The target is a metal-binding protein from Haloferacaceae, or possibly one domain of it: MKKQELVQFHSLLVLLGQEYIRRGDATRADFEPYRKLGVTPMSLQSSRADHEEAVMTLARTLASLSVSEATRESTVAFD

Our starting binder is an antibody Fv: VH: QITLKESGPTLVKPTQTLTLTCTFSGFSLSDLFRDLSWIRQPPGKALEWLALIAFDDKKSNNPSLKSRLTVTKDTSKNQVVLTMTNMDPVDTATYYCARSDGFGDFDYWGQGTLVTVSS VL: DIQMTQSPSSLSTSVGDRVTITCRASQGIKYQLAWYQQKPGKAPKLLIYEASNLQSGVASRFSGSGSGTDFTFTISSLQPEDVATYFCQQRSGYTITFGQGTKLEIK

The site is mostly helical. It offers the hydrophobic side chains V14, I21, F31 and Y34, the polar Q18, and the arginines R22, R23, R28 and R35, with loops around G24 and from T40 to M42. Binder residues carry HC for the heavy chain or LC for the light chain, and unmarked residues belong to the target. Numbering runs sequentially along each chain, without an antibody scheme.

Structures and outcomes here are all computed: a prediction model's interface score settles each comparison, with nothing measured at the bench. Each round mutates the best design so far, which we call the template.

Round one combines HC L32N and LC R91G. HC L32, in CDR-H1, rests against Y34 and T40, and its backbone hydrogen-bonds to R28. LC R91, in CDR-L3, hydrogen-bonds to the backbone of I21 and A26. The pair is predicted to be damaging, so the template stays. The model cannot place this variant reliably. Lost hydrophobic packing or lost hydrogen bonds could be responsible.

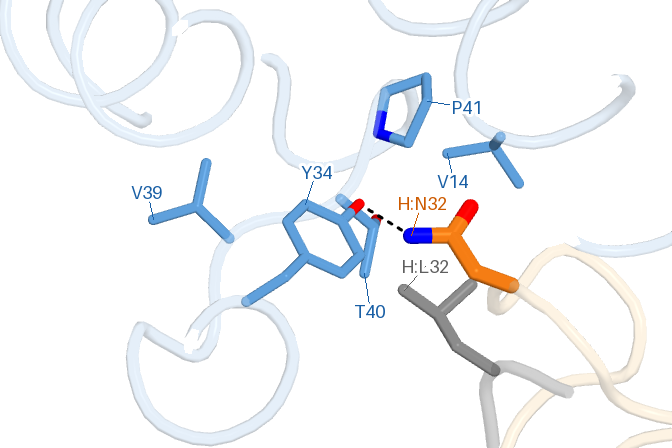
HC L32N near V14, Y34 and T40, with the old side chain gray, the new one orange and target residues blue. In every panel, a dashed line is a polar contact in that particular model; only those that persist from model to model count as bonds in the text.

Round two brings HC K59I and HC G102A. HC K59, in CDR-H2, has no lasting target contact, while HC G102, in CDR-H3, grazes I21 and R28. Predicted binding is weaker, and we keep neither. There is no dependable pose to inspect, though perhaps CDR-H3 needs glycine's small size or flexibility.

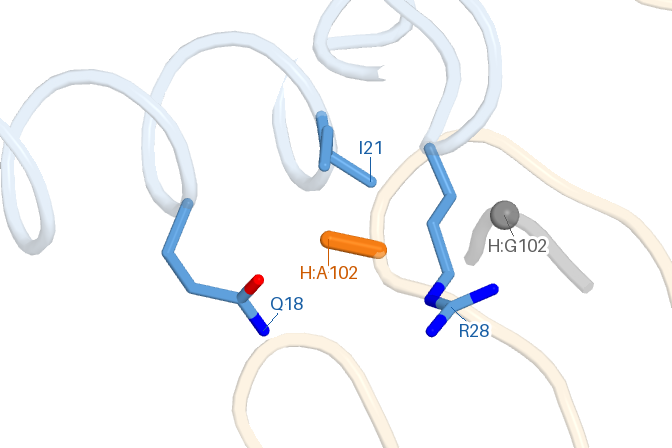
HC G102A beside Q18, I21 and R28, with the variant superimposed on the template's pose.

Round three revisits two positions with HC K59N and LC R91S, replacing the uninvolved lysine and the arginine that bonds to target backbone. The pair is predicted to be tolerated, with no clear gain, and the template stands. HC N59 has no stable partner, and LC S91 only brushes R22. The pose shifts: HC L32 loses its bond to R28, while HC S30 reaches M42, HC D31 meets T40, and HC D101 forms a salt bridge with R35. These gains may offset the losses.

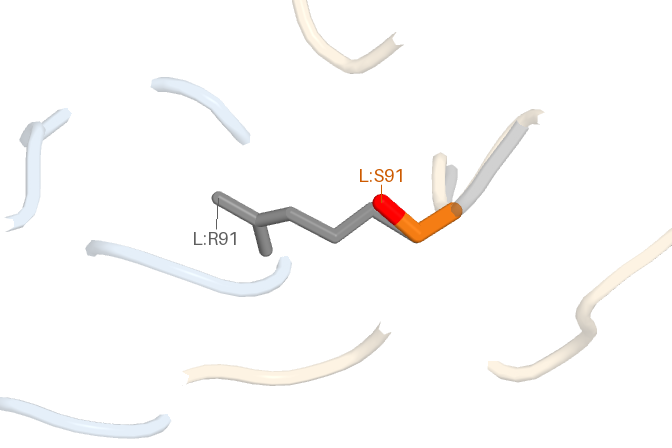
LC R91S, with the old binder overlaid on the new pose and no target residue near enough to draw.

Round four is HC F33M. This CDR-H1 phenylalanine sits among V14, G17, Q18, I21, R28, F31 and Y34. By the model, the variant is less likely to bind, and we set it aside. Its placement is uncertain, but a flexible methionine plausibly fills this surface less well than a broad, rigid ring.

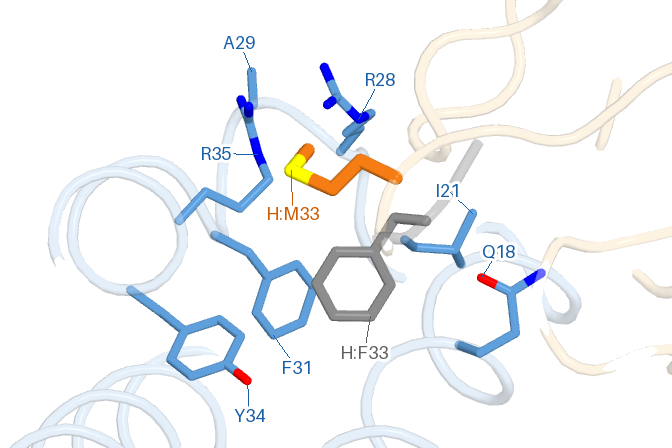
HC F33M among Q18, I21, R28, F31 and Y34, with the variant laid over the template's pose.

Round five is HC L32P, at the leucine that touches Y34 and T40 and bonds through its backbone to R28. Predicted affinity is higher, and this becomes the template. Proline keeps Y34 and T40, adds V14 and gives up the R28 bond. Elsewhere, LC K30 gains a hydrogen bond to the R23 backbone. Proline may stiffen the loop while still offering a nonpolar face to this patch.

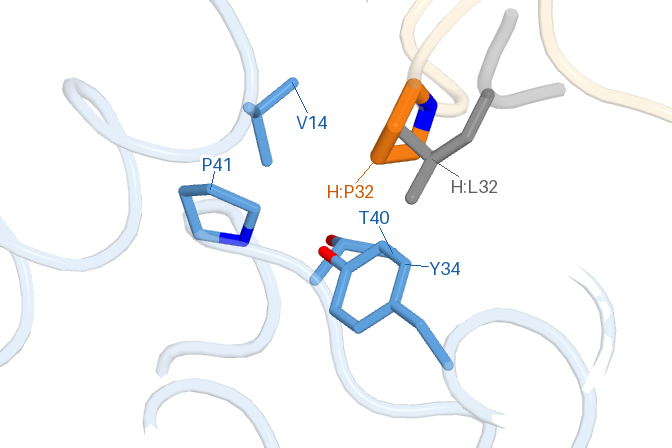
HC L32P with V14, Y34, T40 and P41.

Round six introduces two tyrosines, HC D35Y in CDR-H1 and HC K59Y in CDR-H2. Neither old residue touches the target consistently. The pair is predicted to be advantageous, and both are carried forward. HC Y35 only skims Q18, and HC Y59 has no regular contact, but the pose moves. HC D31 gains a salt bridge with R28, and the HC P32 backbone bonds to Q18, while some packing on V14 and Y34 is lost. The benefit may be indirect, and we cannot assign it to either tyrosine.

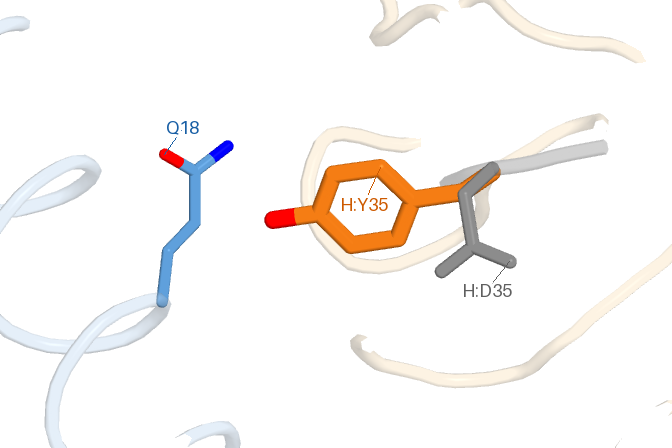
HC D35Y next to Q18.

Round seven is HC D105S, at a CDR-H3 aspartate with no persistent target contact. Predicted binding is much weaker, so the aspartate stays. Serine has no such contact either, yet the binder adopts a different pose. Direct contacts do not explain this; the aspartate might support the loop's shape.

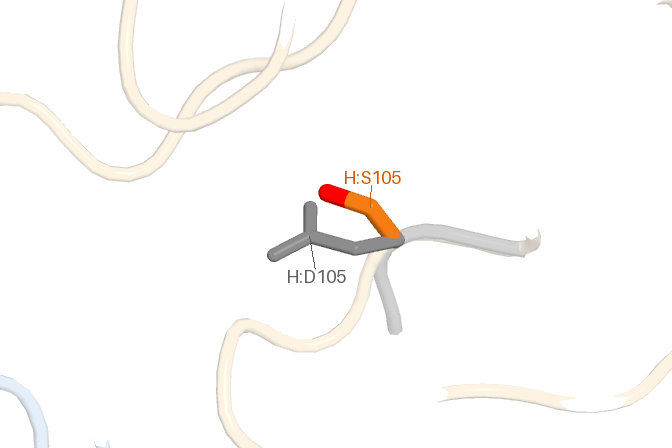
HC D105S, with the old binder superimposed on the new pose and no target residue within drawing range.

Round eight changes neighbors in CDR-L3, LC S92L and LC G93Y. The serine has no settled contact, and the glycine's backbone hydrogen-bonds to R22. This variant is far inferior by the score and is dropped. Both new residues merely graze R22 and R23, the glycine's bond disappears, and LC Q32 loses its bond to the R22 backbone. The added bulk, or the loss of glycine, probably disturbs a close backbone approach.

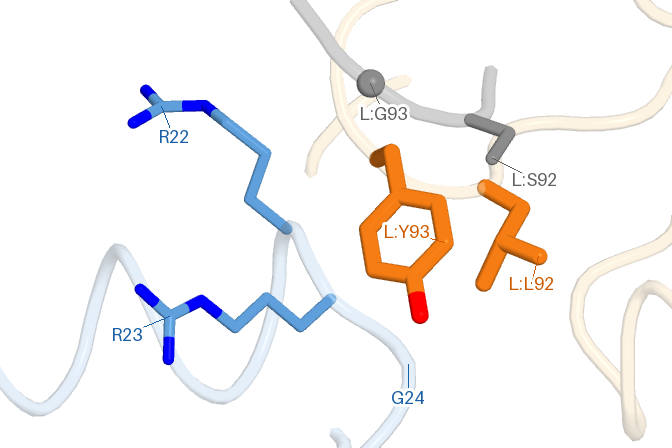
LC S92L and LC G93Y alongside R22, R23 and G24.

Round nine is HC R34M, in CDR-H1, where the arginine lies close to another positive charge, R28. The mutation is predicted to be severely damaging, and the template is unchanged. Methionine scarcely reaches R28, and although HC P32 regains Y34, the salt bridge from HC D31 to R28 is gone. The arginine may help arrange the loop for that bridge, outweighing any repulsion.

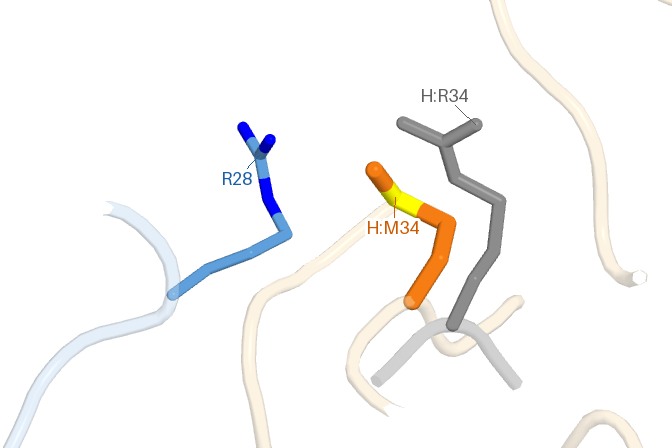
HC R34M beside R28.

Round ten is HC F33D. In this template, the ring contacts G17, Q18, I21, R28, F31, Y34 and R35. Predicted affinity is far lower, and phenylalanine stays. The model finds no trustworthy pose. Burying a charge is generally costly, but since methionine also falls short, the ring's size and shape probably matter too.

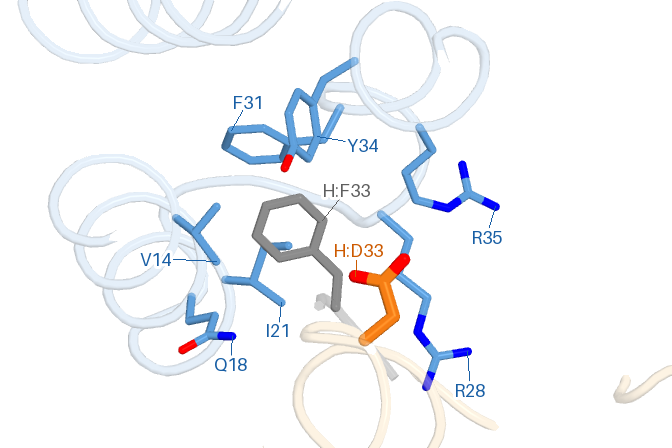
HC F33D amid Q18, I21, R28, F31, Y34 and R35.

Round eleven is HC F103G, removing a CDR-H3 ring that leans on R22. The variant is superior by the score and becomes the template. Glycine makes no lasting contact, but the LC S92 backbone now bonds to R22, and HC R34 packs against R28. HC P32 loses V14, and LC Y94 loses its bond to E19. Removing the ring may let R22 settle against CDR-L3.

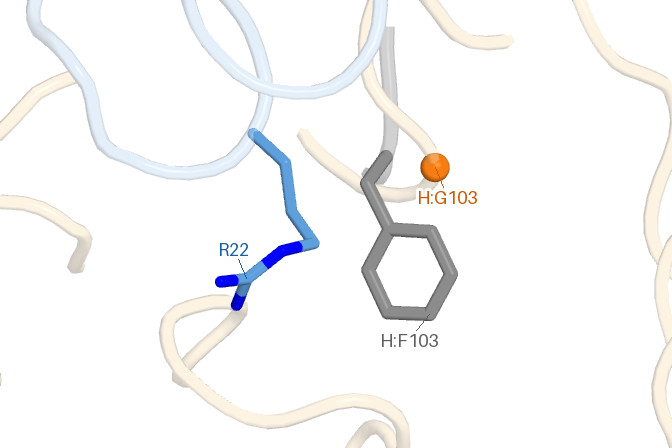
HC F103G near R22.

Round twelve is LC S92R, at the serine that now makes that backbone bond to R22. Predicted binding is about the same, so we keep the template. Arginine preserves the bond and adds another to the R23 backbone. This suggests that the main chain matters more here than an extra hydrogen bond.

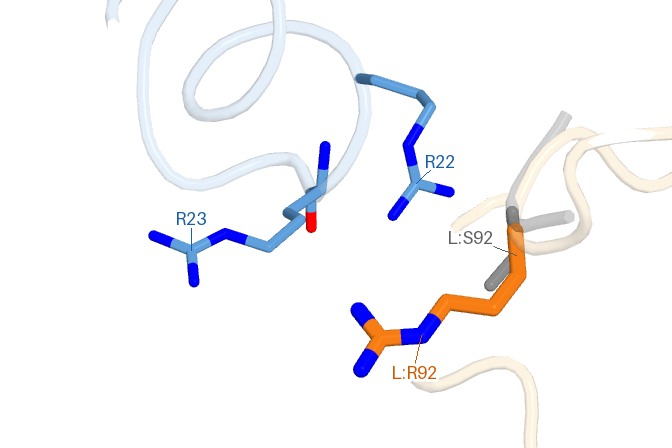
LC S92R with R22 and R23.

Round thirteen pairs HC R34M with HC Y35D, which restores the starting aspartate. The arginine lies against R28, and the tyrosine lightly touches Q18. By the model, this variant is much less likely to bind, and neither mutation is kept. Neither new residue holds a contact. HC D31 and HC F33 both lose R28, and a new bridge from HC D101 to R35 apparently cannot compensate. Given round nine, HC R34M could account for the drop, so the tyrosine's own contribution remains open.

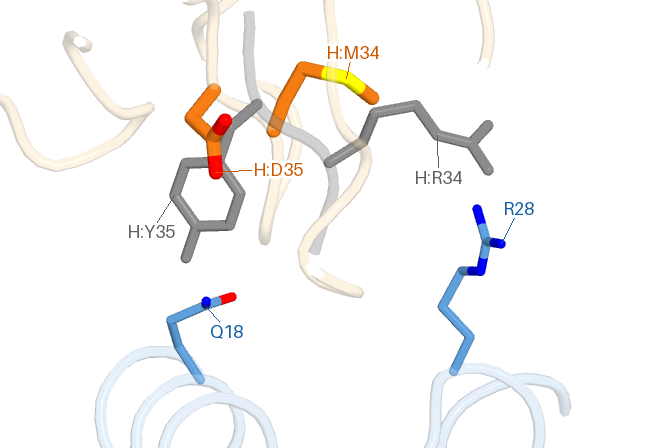
HC R34M and HC Y35D near Q18 and R28.

Round fourteen is HC D56N, at a CDR-H2 aspartate resting against M42. Predicted affinity is much lower, and the template holds. Asparagine hydrogen-bonds to Q18 instead, and LC S92 loses its bond to R22. The side chains are nearly the same size, so the change in charge or bonding partner may unsettle the wider interface.

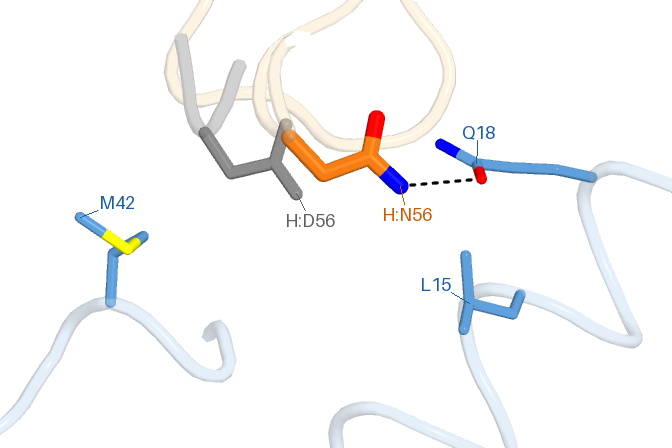
HC D56N with L15, Q18 and M42.

Round fifteen is HC D101L, at a CDR-H3 aspartate that lies against R28. The mutation is predicted to be strongly damaging and is discarded. Leucine still touches R28, but the pose shifts. HC P32 gains packing on V14, Y34 and P41 while losing its Q18 bond, and HC D31 and HC F33 again lose R28. A negative charge here probably helps hold that arginine in place.

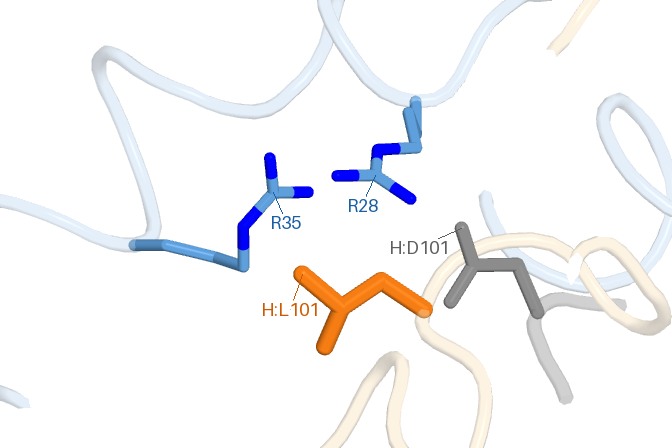
HC D101L beside R28 and R35.

The best design overall comes from round eleven and carries HC L32P, HC D35Y, HC K59Y and HC F103G, with LC unchanged. Its modelled interface is confident, and its predicted binding is far stronger than that of the starting design.

Here is its sequence: VH: QITLKESGPTLVKPTQTLTLTCTFSGFSLSDPFRYLSWIRQPPGKALEWLALIAFDDKYSNNPSLKSRLTVTKDTSKNQVVLTMTNMDPVDTATYYCARSDGGGDFDYWGQGTLVTVSS VL: DIQMTQSPSSLSTSVGDRVTITCRASQGIKYQLAWYQQKPGKAPKLLIYEASNLQSGVASRFSGSGSGTDFTFTISSLQPEDVATYFCQQRSGYTITFGQGTKLEIK

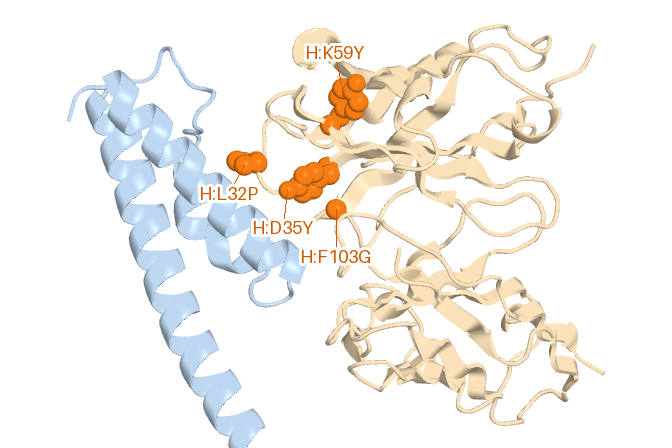
The whole final complex, with the target pale blue, the binder pale orange and side chains that differ from the start as orange spheres.

So what does this target want from a binder? The predictions favor an aromatic ring at HC 33, seated among I21, F31 and Y34, with proline beside it at HC 32. Around R28, they favor aspartates at HC 31 and HC 101 together with arginine at HC 34. Toward P41 and M42, the modelled interface uses HC F55 and HC D56. Along I21 to G24, the preference is for hydrogen bonds involving backbone, from LC Q32, LC R91 and LC S92, with glycine at HC 103 apparently leaving room. Tyrosines at HC 35 and HC 59 are favored as a pair.

The predictions argue against replacing the HC F33 ring, enlarging LC 92 and LC 93 together, or neutralizing HC R34, HC D56, HC D101 or HC D105, even where the charge looks idle or repulsive.